# An antibody Fv against the PB1 domain of CLMP1

The starting design is an antibody Fv that has no well-defined position on its target, the PB1 domain of CLMP1 from Arabidopsis thaliana. All structures and outcomes here are computed, by predicting each complex and scoring its interface, and none is measured.

Target: WRPLKFVYDHDIRLGQMPVNCRFKELREIVSSRFPSSKAVLIKYKDNDGDLVTITSTAELKLAESAADCILTKEPDTDKSDSVGMLRLHVVDV

Starting design: VH: QVQLVQSGAEVKKPGASVKVSCKASGYTFKYDYSHWVRQAPGQGLEWMGYIFAGFDDIKYNEKFKGKATMTSDTSASTAYMELSSLRSDDTAVYYCARVPPLMLSMHYWGQGTTVTVSS VL: DIVMTQSPSTLSASVGDRVTITCKASQSIGLFFAWYQQKPGKAPKLLISDASRLESGVPSRFSGSGSGTEFTLTISSLQPDDFATYFCQQNLRPELTFGQGTKLEIK

Co-folded model of the target and the binder:
């Protein structure tokens, strides 16, 4: 699995997801975890420091790649099955 | 309310196999991690592995590779663990535990299944 | 594997005492850490997630602290219901590991 950190409102929670998760599945799971009368957006911080809305599996893969890139820069972490922590921002529409 | 109900106690002879079930109710069995945890008599907790229902995401503790086989039936909300080639040191209580979607901790536990292996 | 080492293995205490149980991880695990309570003949029960987040229905006399490699569970005033075995767990890596347990006994 992949460790997650969720930022919602003023709360940060830890979590996990499968490494092969698709965006549709992620959106369903996030909606079930954060029940609201409103729709939610899922965002990540890109390499330029901007918050980018995830709307597809391709964009989710970009966010995962950024998390894994940070992990591979650590000198003692070189295992192929190690995955980086993904930081996701959950925002009400 | 979420409930995990495991199959009943088993007494087996060495060399046999056993299949333990863990049925969830009061909860949608989708996107959940089903874990198995062993506790030998008077001993601590030992993680055996997990299966993520509906995905090819299965991981075994190396100690139990070849001993344990974990499967699931999503339509029956049931996880299974089969132990093969039983030995007397496989005598233990076997718990199922669930990690809810996007959580990390084992929030729900079955009541445990006692497996006794004796000649 | 990340080794979780609890101390002490057995703790004798009286009702009303303040007790502290320690768990050390063999490498940094951040806040990816939980405490469980187990009474004889019963399944474990989750007490604390994310190192310090008290689970719903757990009495406020329980508290957790720590990050990285050292974690503590504190019971501020022991009650008769608190005599049990306590287990720590790391959940940063999928190869989950528990501490060996701390048995809390009546003195």

HC and LC mark the antibody's heavy and light chains, and residues with neither label belong to the target. Numbering is sequential along each chain.

## CDR-H2 and the third loops

The first candidate combines HC Tyr50→Leu in CDR-H2, HC Leu102→Trp in CDR-H3 and LC Pro94→Glu in CDR-L3, none of which has assignable contacts yet. It is predicted to bind worse. Its placement is also uncertain, so contacts cannot explain why.

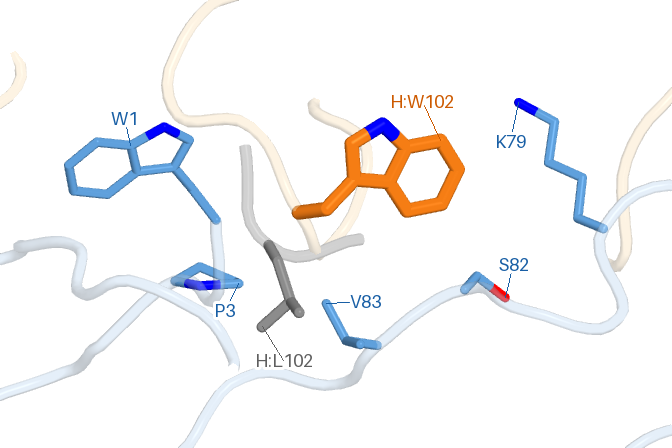
HC Leu102→Trp, with the old binder laid onto the new pose, shows the old side chain in gray, the new in orange, and target Trp1, Pro3, Lys79, Ser82 and Val83 in blue. These views use one predicted model apiece and draw its polar contacts as dashes; the text counts only contacts that most of the models share.

HC Ala53→Ser adds a hydroxyl to CDR-H2. The score is essentially unchanged, the Fv remains unsettled, and the starting design stays the incumbent, the best so far.

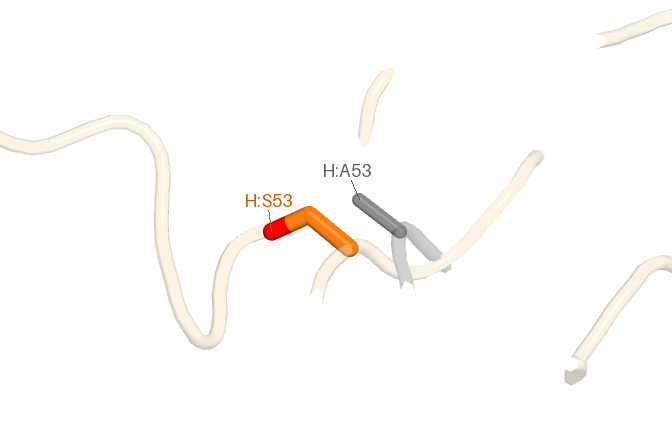
HC Ala53→Ser, with no target residue near enough to draw.

HC Tyr50→Trp enlarges an aromatic side chain in the same loop. The predicted effect is positive, and this becomes the incumbent. The Fv now takes a definite position, with HC Trp50 against target Trp1. The broader ring probably helps by offering more nonpolar surface.

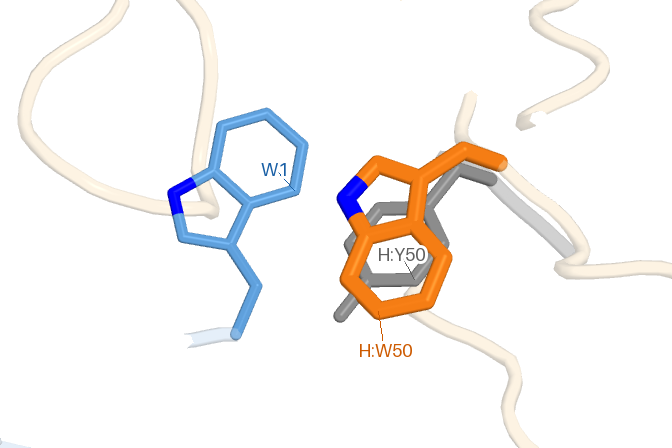
HC Tyr50→Trp beside target Trp1.

The next candidate joins HC Trp50→Tyr with LC Leu31→Glu in CDR-L1 and LC Leu96→Met in CDR-L3. HC Trp50 and LC Leu96 both rest against Trp1, while LC Leu31 grazes Leu14. It is expected to be a weaker binder. The placement becomes uncertain again, perhaps because the surroundings of Trp1 change on both chains.

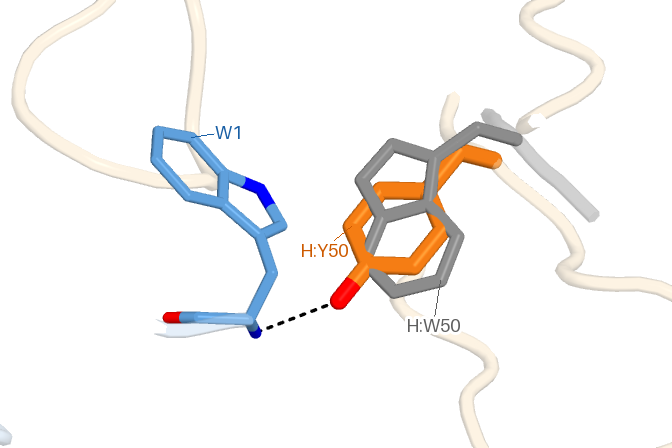
HC Trp50→Tyr beside target Trp1.

## CDR-H3 and the light chain along the target strand

HC Leu102→Phe comes with LC Arg93→Lys and LC Pro94→Thr. HC Leu102 nestles among Phe6, Met17, Ile29 and Val30, between strands and helix, and forms a backbone-to-backbone hydrogen bond with Gln16. LC Arg93 brushes Trp1, Asp81 and Ser82, and LC Pro94 lies against Trp1. The candidate is far inferior by the score and has no reliable placement. Phenylalanine may be too bulky for this hydrophobic patch, though the other swaps could share the blame.

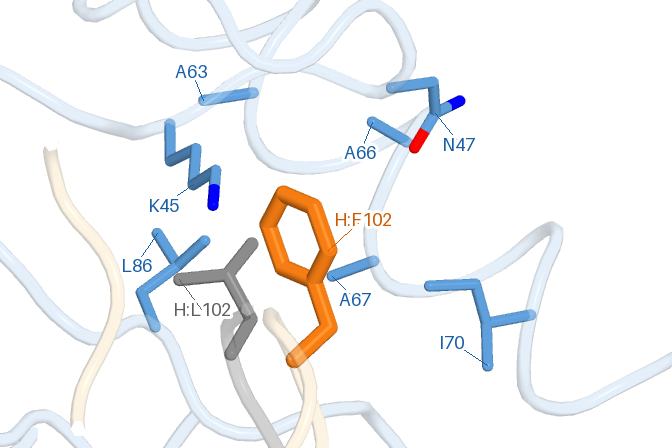
HC Leu102→Phe near target Lys45, Asn47 and Ile70, with the old binder laid onto the new pose.

LC Asp50→Tyr replaces a CDR-L2 residue that touches Leu14 and hydrogen-bonds to its backbone. The predicted effect is strongly negative, and no clear arrangement remains. A short carboxylate can accept a bond from a backbone amide where a long phenol probably cannot fit.

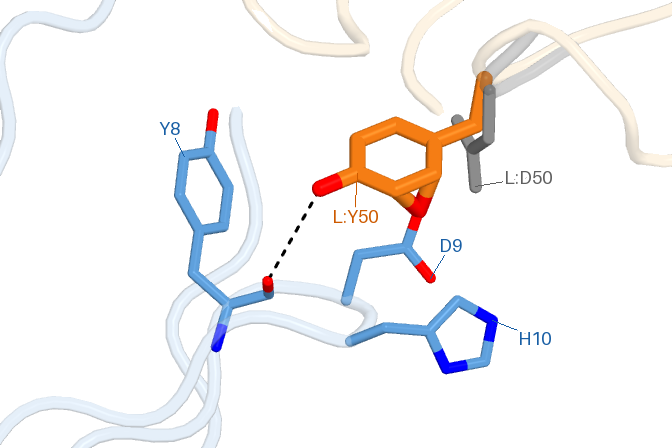
LC Asp50→Tyr near target Tyr8, Asp9 and His10, with the old binder laid onto the new pose.

LC Asp50→Leu gives that same partner of Leu14 a nonpolar side chain of similar size. It is predicted to bind far worse, again without a settled position. Together, these swaps suggest that the hydrogen bond matters, and that compact size alone is insufficient.

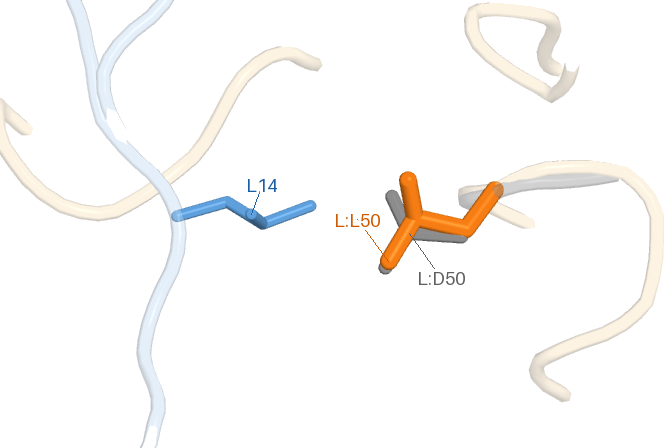
LC Asp50→Leu beside target Leu14.

Another candidate carries HC Leu102→Tyr, HC Met103→Tyr and LC Arg93→Asn. HC Leu102 occupies the hydrophobic patch, HC Met103 leans on Arg33 and makes a backbone hydrogen bond to Gln16, and LC Arg93 touches the target lightly. It is expected to be a much weaker binder. Its position is unresolved, which is consistent with aromatic rings crowding the close approach of CDR-H3, although no swap is isolated.

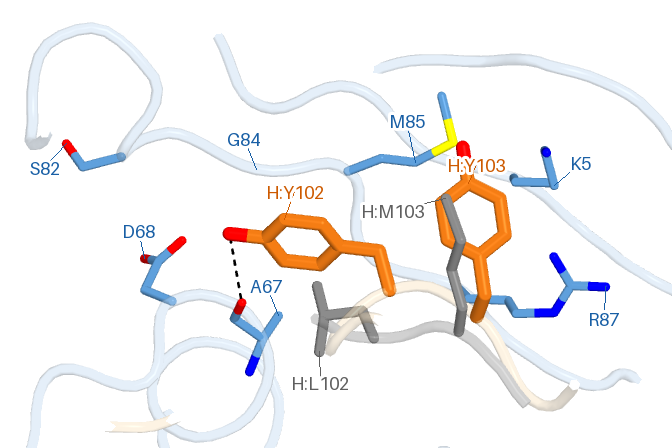
HC Leu102→Tyr and HC Met103→Tyr near target Lys5, Met85 and Arg87, with the old binder laid onto the new pose.

## Aromatic and aliphatic contacts on both chains

HC Trp50→Val, LC Phe32→Val and LC Arg93→Tyr come together. HC Trp50 meets Trp1, LC Arg93 skims it, and LC Phe32 in CDR-L1 covers Pro3, Leu14 and Met85. The predicted effect is strongly negative. The Fv loses its defined seat, plausibly because valines cannot span the surfaces that the rings cover.

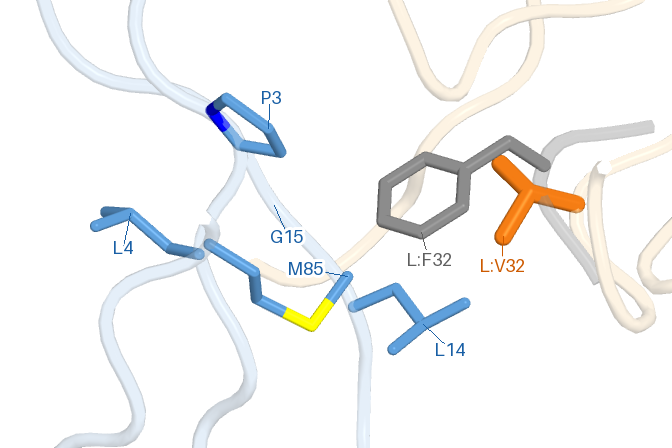
LC Phe32→Val with target Pro3, Leu4, Leu14, Gly15 and Met85.

HC Phe52→Leu alone replaces a CDR-H2 ring that lies against Pro18. The candidate is far inferior by the score and cannot be placed with confidence. Aromatic rings pair well with proline, and leucine may substitute poorly in this incumbent, but that does not establish a general need for the ring.

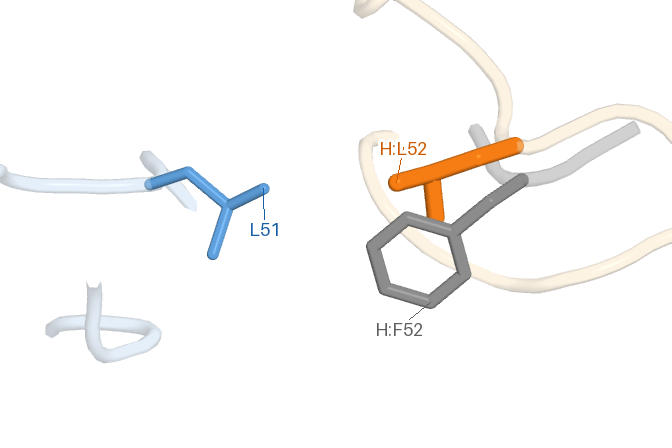
HC Phe52→Leu near target Leu51, with the old binder laid onto the new pose.

The next swaps are HC Leu102→Ile, HC Leu104→Asn and LC Leu31→Val. HC Leu102 sits in its hydrophobic patch, HC Leu104 lies along Leu14, Gly15 and Gln16, and LC Leu31 just reaches Leu14. The candidate is predicted to bind far worse, with no dependable pose. Branching near the backbone at HC 102, or polarity at HC 104, could disturb the fit along the strand.

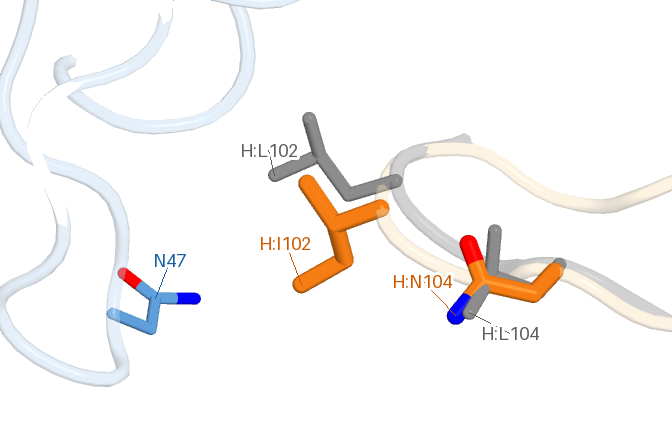
HC Leu102→Ile and HC Leu104→Asn near target Asn47, with the old binder laid onto the new pose.

## The loops around Trp1

HC Trp50→Tyr and LC Leu31→Glu, at the contacts with Trp1 and Leu14, now accompany HC Asp56→Gly, at a CDR-H2 position with no consistent target contact. The candidate is slightly superior by the score and becomes the incumbent.

HC Tyr50 only grazes Trp1, LC Glu31 grazes Leu14, and HC Gly56 has no steady partner. HC His35 gains contact with Trp1, while HC Phe55 loses its packing against Asn20. The earlier candidate with the first two swaps has LC Leu96→Met instead of the glycine swap, so context matters. Glycine may let the loop adjust, but the contacts do not settle this.

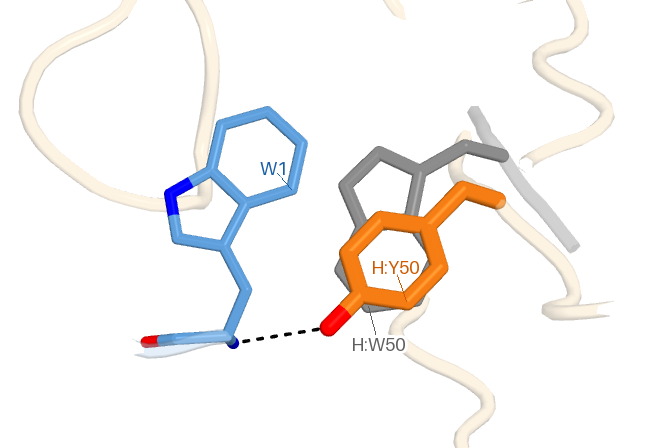
HC Trp50→Tyr next to target Trp1.

HC Met106→Leu in CDR-H3 is combined with LC Arg93→Lys and LC Leu96→Met. HC Met106 has no regular target partner, LC Arg93 now hydrogen-bonds to Ser82, and LC Leu96 rests on Trp1. The predicted effect is neutral, and the incumbent stays.

LC Lys93 merely brushes Trp1, and neither LC Met96 nor HC Leu106 holds a contact. HC Phe55 regains Asn20, while HC His35 leaves Trp1 and LC Leu92 leaves Pro3. The bond to Ser82 appears dispensable.

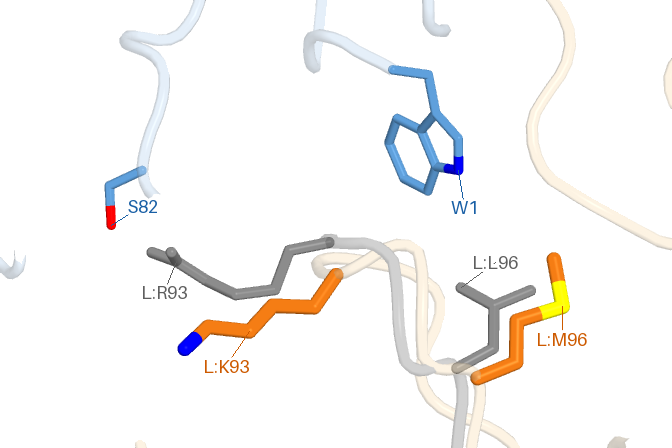
LC Arg93→Lys and LC Leu96→Met with target Trp1 and Ser82.

LC Arg93→Lys and LC Leu96→Met are next paired with HC Phe52→Asn, which replaces the ring against Pro18. This candidate is predicted to bind far better, and all three swaps are carried forward.

HC Asn52 makes no lasting target contact, LC Lys93 skims Trp1 and Ser80, and LC Met96 lies against Trp1. HC Phe55 gains a backbone hydrogen bond to Asn20. Lost are the bond from HC Tyr31 to Glu28 and the packing of HC His35 with Trp1 and HC Leu102 with Val30. Comparison with the preceding candidate suggests a role for HC Asn52, though it is never tested alone. A small polar residue may let CDR-H2 settle toward Asn20 in a way that leucine does not.

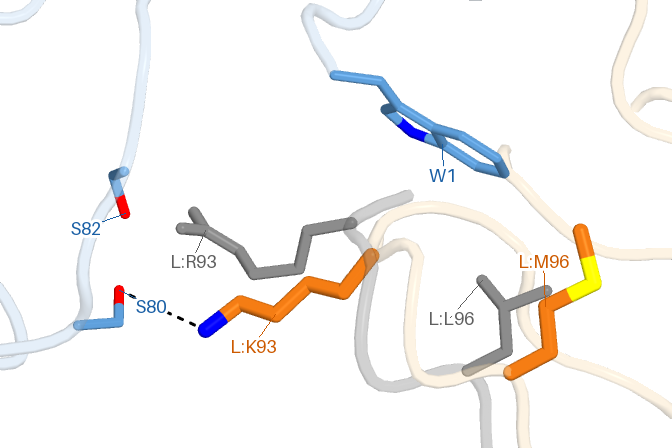
LC Arg93→Lys and LC Leu96→Met with target Trp1, Ser80 and Ser82.

## CDR-H1 and the light-chain face

Another candidate makes the swaps HC Tyr33→Ala, LC Glu31→Leu and LC Leu92→Phe. HC Tyr33 in CDR-H1 contacts Trp1 and Gln16, hydrogen-bonding to the latter. LC Glu31 grazes Leu14, and LC Leu92 meets Pro3. Predicted binding is about the same, so the incumbent is kept.

HC Ala33 and LC Phe92 hold no steady contacts, and LC Leu31 still only brushes Leu14. HC Tyr50 trades packing for a hydrogen bond to Trp1, and HC Asp57 gains both with that residue. LC Arg53 loses its salt bridge to Asp11 and its bond to the Ile12 backbone. The gains at Trp1 may offset the losses.

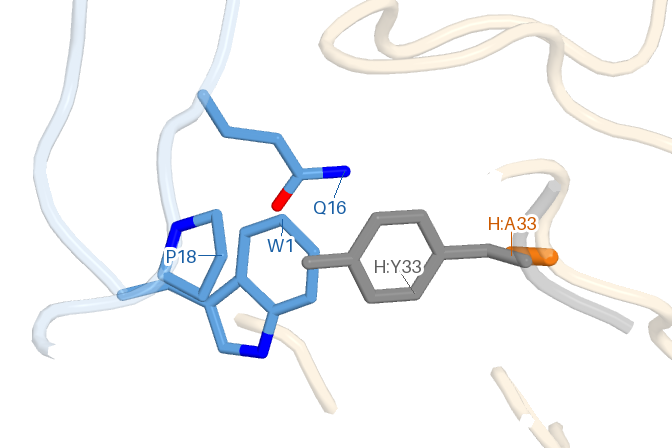
HC Tyr33→Ala with target Trp1, Gln16 and Pro18.

LC Phe32→Leu, LC Asp50→Trp and LC Arg53→Leu are tried together. LC Phe32 covers Pro3, Leu14 and Met85, and LC Asp50 bonds to the Leu14 backbone. LC Arg53 in CDR-L2 pairs with Asp11, bonds to the Ile12 backbone and lies against the like-charged Arg13. The candidate is expected to be a much weaker binder, and its position is undefined. Losing the polar links to the strand is a likely cause, in keeping with both single swaps at LC 50.

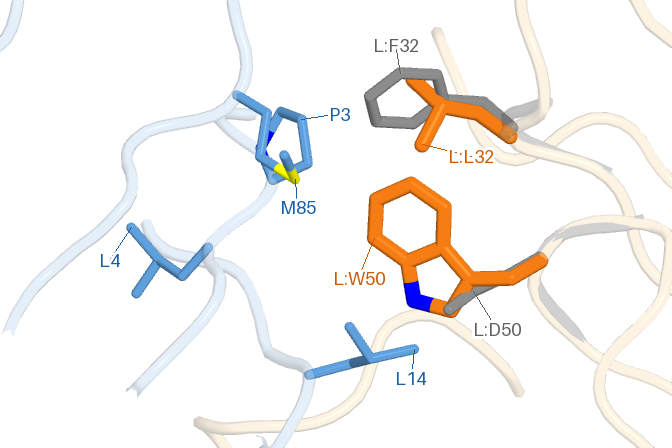
LC Asp50→Trp and LC Phe32→Leu near target Pro3, Leu4, Leu14 and Met85, with the old binder laid onto the new pose.

## The whole interface

The best design carries HC Phe52→Asn, HC Asp56→Gly, LC Leu31→Glu, LC Arg93→Lys and LC Leu96→Met. It is predicted to bind far better than the start, with moderate confidence in its modelled interface.

Final design: VH: QVQLVQSGAEVKKPGASVKVSCKASGYTFKYDYSHWVRQAPGQGLEWMGYINAGFGDIKYNEKFKGKATMTSDTSASTAYMELSSLRSDDTAVYYCARVPPLMLSMHYWGQGTTVTVSS VL: DIVMTQSPSTLSASVGDRVTITCKASQSIGEFFAWYQQKPGKAPKLLISDASRLESGVPSRFSGSGSGTEFTLTISSLQPDDFATYFCQQNLKPEMTFGQGTKLEIK

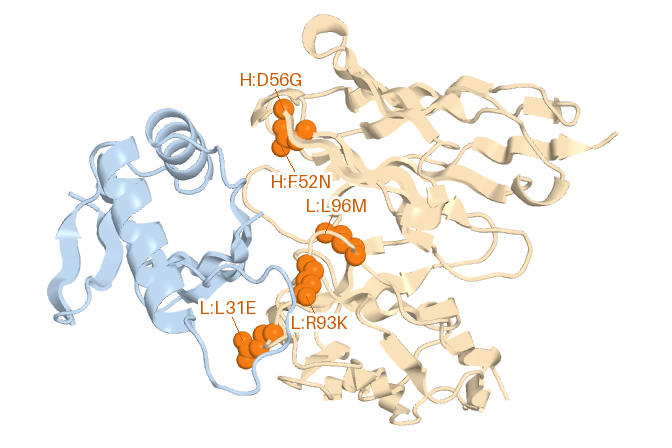
The final complex, with the target pale blue, the binder pale orange and side chains that differ from the start as orange spheres.

The predictions favor a binder that hydrogen-bonds along the target strand from Asp11 to Gln16 and covers the nonpolar surface beside it. The clearest preference is for aspartate at LC 50, facing the Leu14 backbone. Evidence from combined swaps supports leucine at HC 102 against Phe6, Met17 and Ile29, methionine and leucine at HC 103 and 104, and phenylalanine at LC 32. LC Arg53 adds a salt bridge whose loss can apparently be offset.

Around Trp1, the predictions accept several arrangements of aromatic and nonpolar side chains, here HC Tyr33, HC Tyr50, LC Pro94 and LC Met96. Toward the helix, the favored design sets the rings of HC Tyr31 and HC Phe55 against Glu25 and Ile29, with small residues at HC 52 and 56. The predictions disfavor aromatic or aliphatic replacements at LC 50, leucine at HC 52, and combinations that enlarge HC 102 or shrink LC 32.